A binder for the XisI protein of Cyanobacteriota faces a chemically mixed site. Tyrosine rings and aliphatic side chains lie among amides and charges of both signs, so an antibody Fv must cover nonpolar surface while finding partners for the polar groups it takes out of water.

The target sequence is: MDKLTQYREAVQKLLSQYASDDHSDDQVEVQLIFDVDRDHYQWMNVGWQGFDRVYRCIIHIDIKDGKIWIQQNLTDQNPAEELIKMGVAREDIVLGLQPPYKRPYTDYGVA

The starting Fv is: VH: EVTLKESGPALVKPTQTLTLTCTFSGFSLRFTNFNLGWIRQPPGKALEWLANILAGNLKVYNPSLKNRLTISKDTSKNQVVLTMTNMDPVDTATYYCARQGSEEFSVWGQGTMVTVSS VL: DIQMTQSPSSLSASVGDRVTITCLASEDISNKLAWYQQKPGKAPKLLIYAADKLESGVPSRFSGSGSGTDYTLTISSLQPEDFATYYCQQGPTPSFTFGGGTKVEIK

All structures and binding effects here are a prediction model's presumably reasonable estimates, not measurements. HC and LC mark the binder's heavy and light chains, each numbered sequentially rather than by an antibody scheme. Each mutant is compared with the parent sequence, the best design up to that point.

## HC L54→N and HC A55→V

Q: In CDR-H2, HC L54 grazes target Q98, while HC A55 rests against target L97 and forms a backbone hydrogen bond to Q98. Is the mutant with HC L54→N and HC A55→V worth pursuing for binding?

A: No, it is predicted to bind far worse. No reliable pose emerges, so contacts cannot show which replacement is responsible.

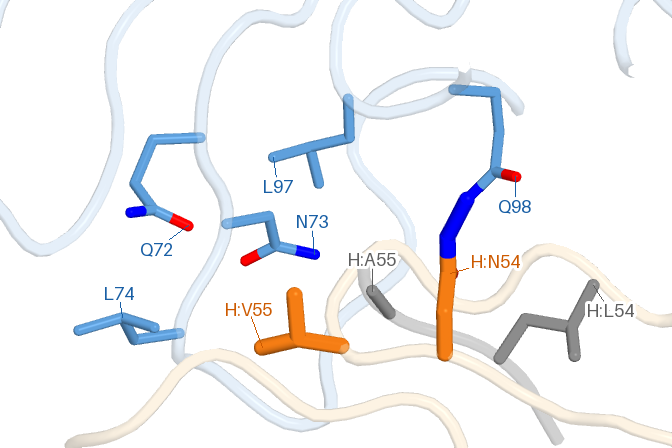
HC L54→N and HC A55→V are shown with old side chains in gray, new ones in orange, and target residues, including L97 and Q98, in blue. Only one of the repeated predictions is pictured each time, with dashes for its possible hydrogen bonds; the text follows the consensus of the predictions, so the two can differ.

## HC R30→N and HC N33→D

Q: In CDR-H1, HC R30 brushes target L74, and HC N33 hydrogen-bonds to target Q72. Is binding worse or better with HC R30→N and HC N33→D?

A: Worse, by prediction. Both make the loop more negative, but the pose is too uncertain to support an explanation.

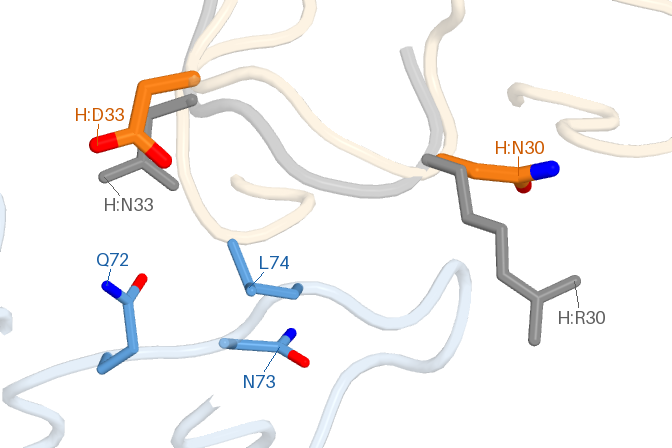
HC R30→N and HC N33→D appear with target Q72, N73 and L74.

## HC E103→D

Q: HC E103, in CDR-H3, lies against target Y101 and hydrogen-bonds to it. What is the verdict on HC E103→D?

A: Beneficial in the model, so this becomes the parent sequence. Aspartate keeps those contacts and adds a salt bridge to target K102, probably because the shorter side chain positions its carboxylate better. Elsewhere, HC F31 gains target I58 and L74, while HC N57 stops packing against target Q77.

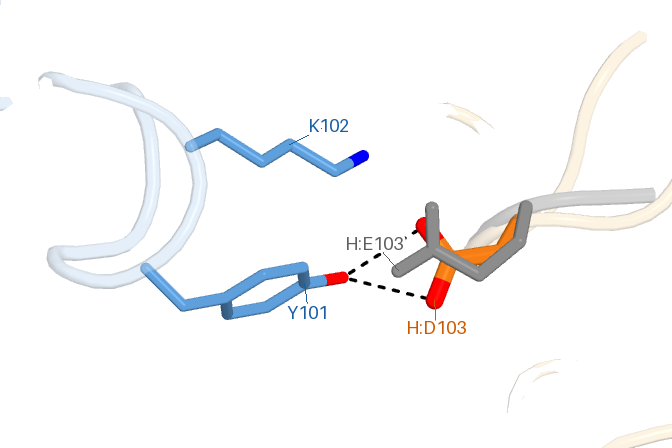
HC E103→D appears with target Y101 and K102.

## HC N57→S and HC D103→T

Q: HC N57, in CDR-H2, touches target D76 and hydrogen-bonds to the backbone of D76 and Q77. HC D103 engages target Y101 and K102. Do HC N57→S and HC D103→T enhance binding?

A: No, they greatly reduce predicted binding and leave no dependable pose. Serine may be too short to reach the backbone, and threonine cannot form a salt bridge, but their effects cannot be separated.

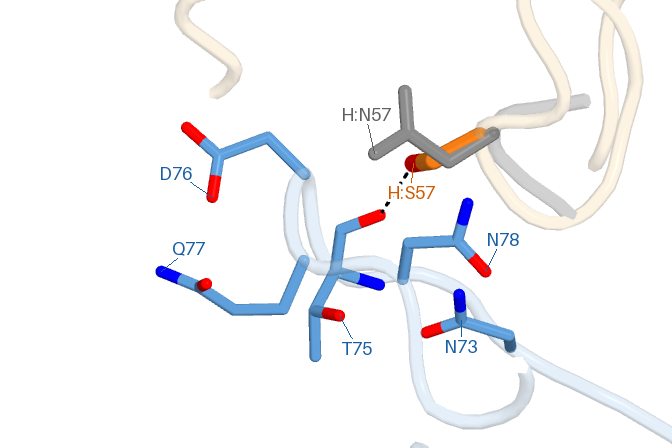
HC N57→S appears with target T75, D76 and Q77.

## HC S102→N

Q: HC S102, in CDR-H3, makes a backbone hydrogen bond to target K102. What is the predicted binding consequence of HC S102→N?

A: None. The bond persists, as might be expected of a main-chain contact, although HC F31 loses target L74. The parent sequence keeps serine.

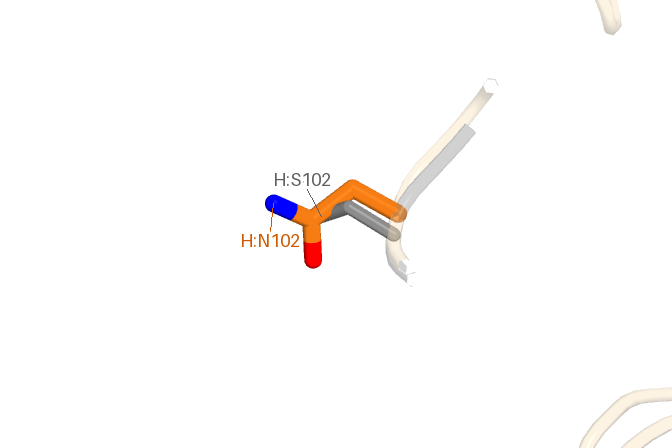
HC S102→N appears with no target residue near enough to draw.

## HC G56→L

Q: HC G56, in CDR-H2, forms a backbone hydrogen bond to target N73. Does HC G56→L make this a better binder?

A: No, a worse one is predicted. The complex cannot be placed with confidence, but a plausible reason is that the loop needs glycine's small size or backbone freedom.

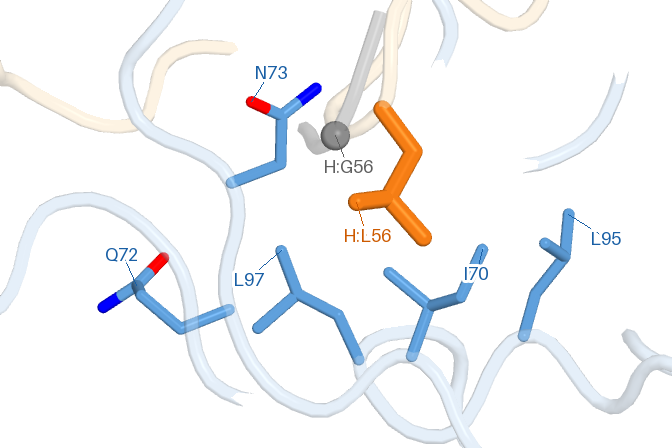
HC G56→L appears with target I70, N73, L95 and L97.

## HC L54→D

Q: HC L54 makes only glancing contact with target Q98. Is the HC L54→D mutant worth pursuing?

A: No, it is expected to bind worse. Aspartate hydrogen-bonds to Q98, but HC A55 loses its own bond there, HC N33 loses target Q72, and HC F31 leaves target R56. The new bond seems to come at the cost of how both loops sit.

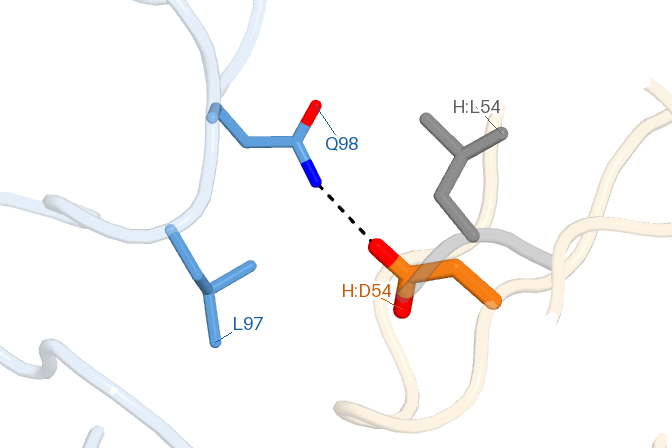
HC L54→D appears with target L97 and Q98.

## HC F31→P

Q: The ring of HC F31, in CDR-H1, lies against target R56, I58 and L74. Is binding worse or better with HC F31→P?

A: Worse in the model. Proline makes no lasting target contact, HC N33 loses its bond to target Q72, and HC R30 comes near the like-charged target R56. Losing the ring and constraining the backbone may both contribute.

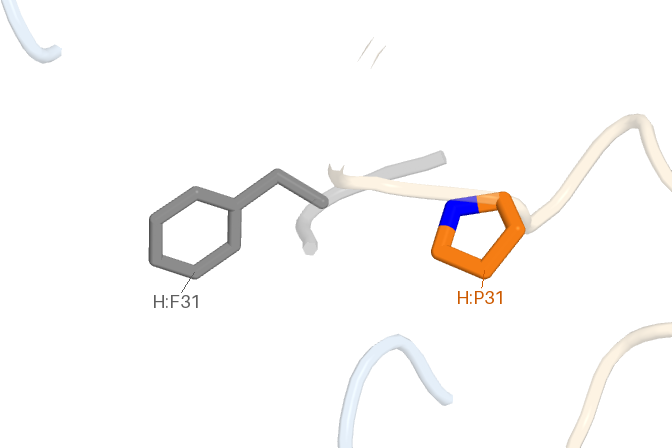
HC F31→P appears with the old binder overlaid on the new pose and no target residue in drawing range.

## LC P94→L

Q: LC P94, in CDR-L3, rests on target Y105. What is the verdict on LC P94→L?

A: Strongly beneficial by prediction, and the mutant becomes the parent sequence. Leucine contacts target K102, Y105 and T106, spanning a helical turn. This broader packing apparently outweighs HC F31 losing target I58 and L74, and HC A55 losing its bond to target Q98.

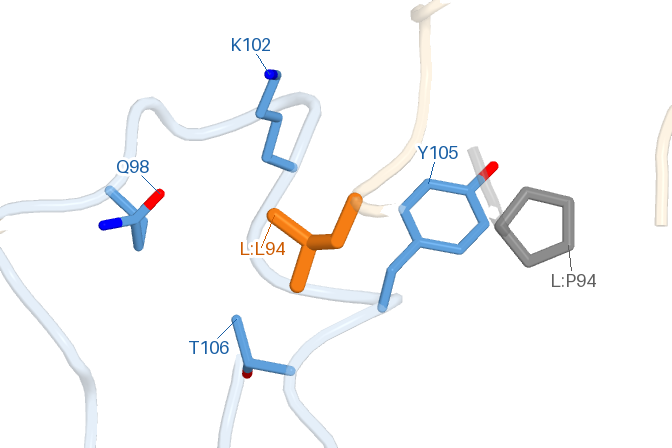
LC P94→L appears with target Q98, K102, Y105 and T106, the old binder overlaid on the new pose.

## HC F31→D and HC D103→W

Q: HC F31 now leans on target R56, while HC D103 bonds to target Y101 and K102. Do HC F31→D and HC D103→W enhance binding?

A: No, computed binding falls sharply. HC D31 forms a salt bridge with R56, whereas HC W103 touches Y101 without the former hydrogen bond or salt bridge. LC K32 also loses Y101, and HC A55 trades target L97 for a bond to Q98. The new charge pair apparently cannot offset the losses, though neither replacement can be blamed alone.

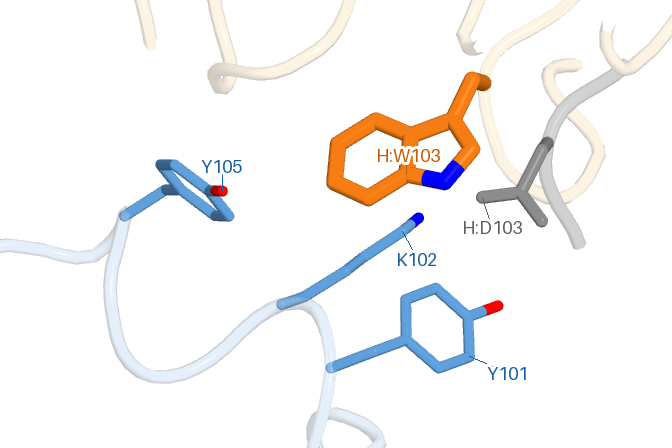
HC D103→W appears with target Y101, K102 and Y105.

## HC G56→A

Q: HC G56 meets target N73 through a backbone hydrogen bond. What verdict describes the predicted binding consequence of adding a methyl group with HC G56→A?

A: Decline. Alanine loses that bond and only skims target I70, N73, N78 and L97, although HC N33 gains a bond to the N73 backbone. Even a methyl seems to disturb the loop's close approach.

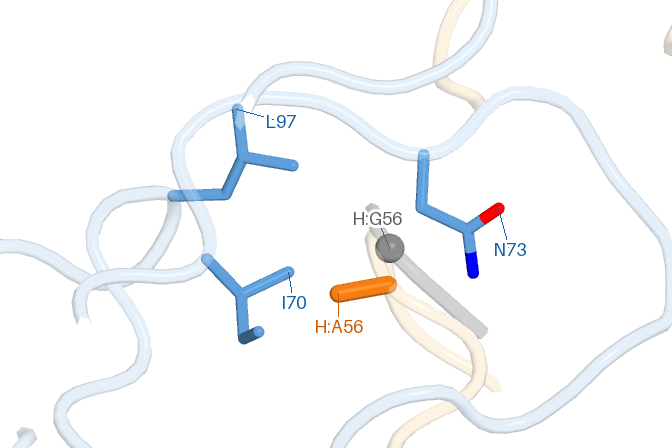
HC G56→A appears with target I70, N73 and L97.

## HC L36→A and LC P92→L

Q: HC L36, in CDR-H1, has no persistent target contact, and LC P92, in CDR-L3, grazes target Y101, K102 and Y105. Do HC L36→A and LC P92→L make a better binder?

A: Yes, they are predicted to, and both enter the parent sequence. LC L92 settles against Y105, while HC A36 stays off the target. LC G91 gains a backbone bond to K102 as HC S102 loses its own, HC F31 regains target I58, and HC A55 leaves target L97. Leucine covering the tyrosine ring is a plausible cause, but an indirect effect of the alanine cannot be excluded.

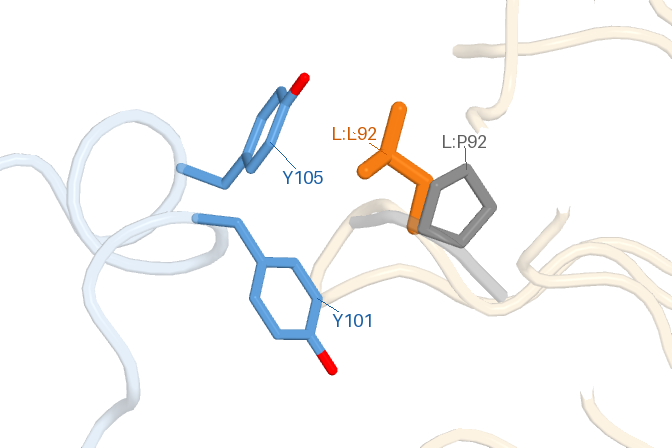
LC P92→L appears with target Y101 and Y105.

## HC N33→F

Q: The amide of HC N33 hydrogen-bonds to target Q72. Is the HC N33→F mutant worth pursuing?

A: No, its modelled binding is worse. Phenylalanine reaches target L97 and HC F31 recovers target L74, but the Q72 bond disappears. Nonpolar contact seems a poor substitute for a polar partner here.

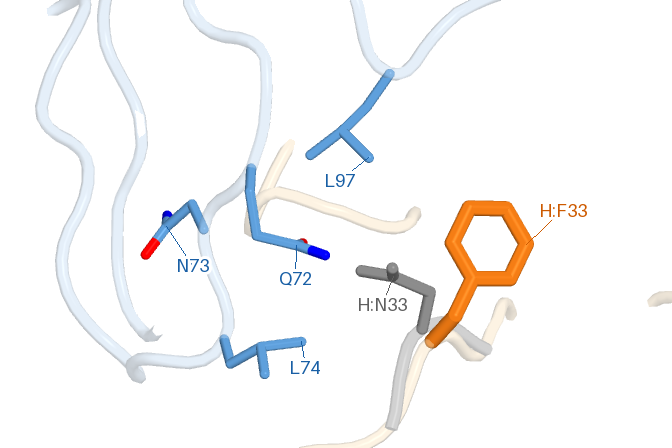
HC N33→F appears with target Q72, L74 and L97.

## HC S102→Y

Q: HC S102 now only brushes target K102. Is binding worse or better with HC S102→Y?

A: Neither; predicted binding is about the same, so serine stays. Tyrosine contacts target P99, and the backbone bond to K102 returns. As with asparagine, the side chain seems to matter little, and the contacts do not explain why these gains bring no benefit.

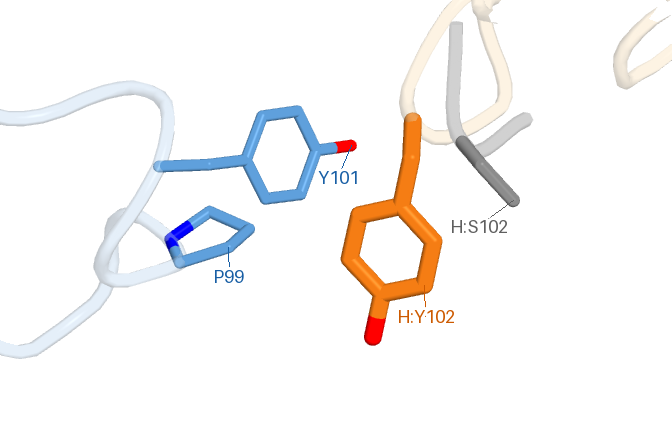
HC S102→Y appears with target P99 and Y101.

## HC G56→M

Q: HC G56 still has its backbone bond to target N73. What is the verdict on HC G56→M?

A: Strongly detrimental in the model. Methionine presses against target I70, N73, L95 and L97, and HC N33 and HC A55 also reach L97, but the backbone bond is gone. Together with leucine and alanine, this suggests that glycine's geometry matters more than added packing.

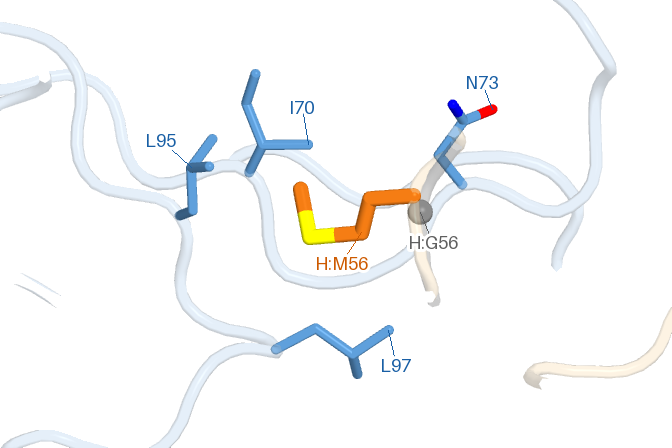
HC G56→M appears with target I70, N73, L95 and L97.

## HC L54→T and LC L94→F

Q: HC L54 grazes target Q98, and LC L94 lies across target K102, Y105 and T106. Do HC L54→T and LC L94→F enhance binding?

A: No, they reduce predicted binding. Threonine still skims Q98, while phenylalanine keeps leucine's partners and adds Q98. These contacts neither explain the decline nor single out a replacement.

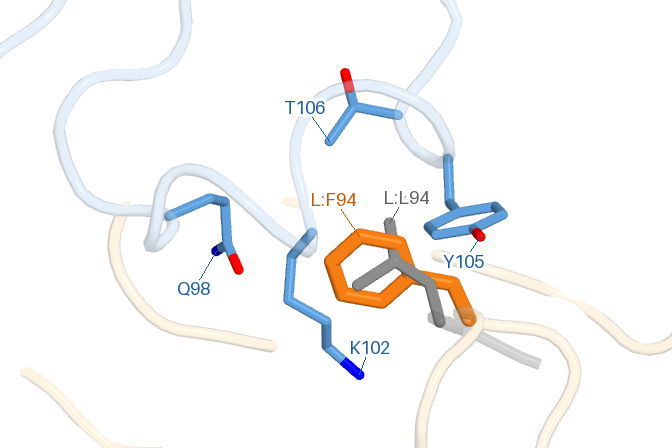
LC L94→F appears with target Q98, K102, Y105 and T106.

## HC N33→E

Q: HC N33 offers target Q72 a neutral hydrogen-bonding partner. What is the expected binding consequence of HC N33→E?

A: Decline. Glutamate keeps a bond to Q72 and also lies against it, so lost contact is not the explanation. Given the phenylalanine mutant and, less directly, the aspartate double mutant, a small neutral amide probably fits best.

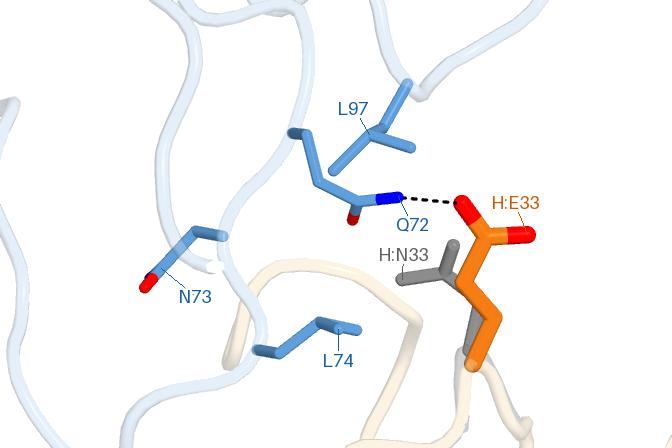
HC N33→E appears with target Q72, N73, L74 and L97.

## The resulting design

The best design carries HC L36→A, HC E103→D, LC P92→L and LC P94→L. It has a confidently modelled interface and is predicted to bind far better than the start.

Its sequence is: VH: EVTLKESGPALVKPTQTLTLTCTFSGFSLRFTNFNAGWIRQPPGKALEWLANILAGNLKVYNPSLKNRLTISKDTSKNQVVLTMTNMDPVDTATYYCARQGSDEFSVWGQGTMVTVSS VL: DIQMTQSPSSLSASVGDRVTITCLASEDISNKLAWYQQKPGKAPKLLIYAADKLESGVPSRFSGSGSGTDYTLTISSLQPEDFATYYCQQGLTLSFTFGGGTKVEIK

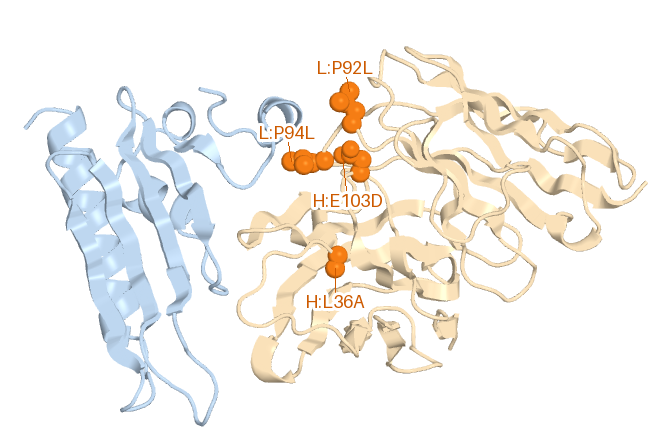
The whole final complex shows the target in pale blue and the binder in pale orange, with side chains that differ from the start as orange spheres.

Against the target's helical Y101, K102, Y105 and T106, the predictions favor a short acid and aliphatic packing. HC D103 bonds to Y101 and K102, while LC L94 covers K102, Y105 and T106. LC L92, favored in company with HC A36, joins LC T93 on Y105. LC K32 rests on Y101, and LC G91 and LC T93 make backbone bonds to K102.

Along the target's strands and loops, the predictions favor keeping an aromatic ring at HC 31 against R56 and I58, a small neutral amide at HC 33 for Q72, and glycine at HC 56 beside N73. HC N57 and HC K73 engage target D76, and HC L58 covers target L95 and Q98, though no mutant isolates their contributions. HC 102 tolerates both asparagine and tyrosine.

The predictions disfavor adding a side chain at HC 56, proline at HC 31, an acid or aromatic ring at HC 33, and aspartate at HC 54. On this target, a new contact has to be weighed against the hydrogen bonds and loop geometry it may disturb.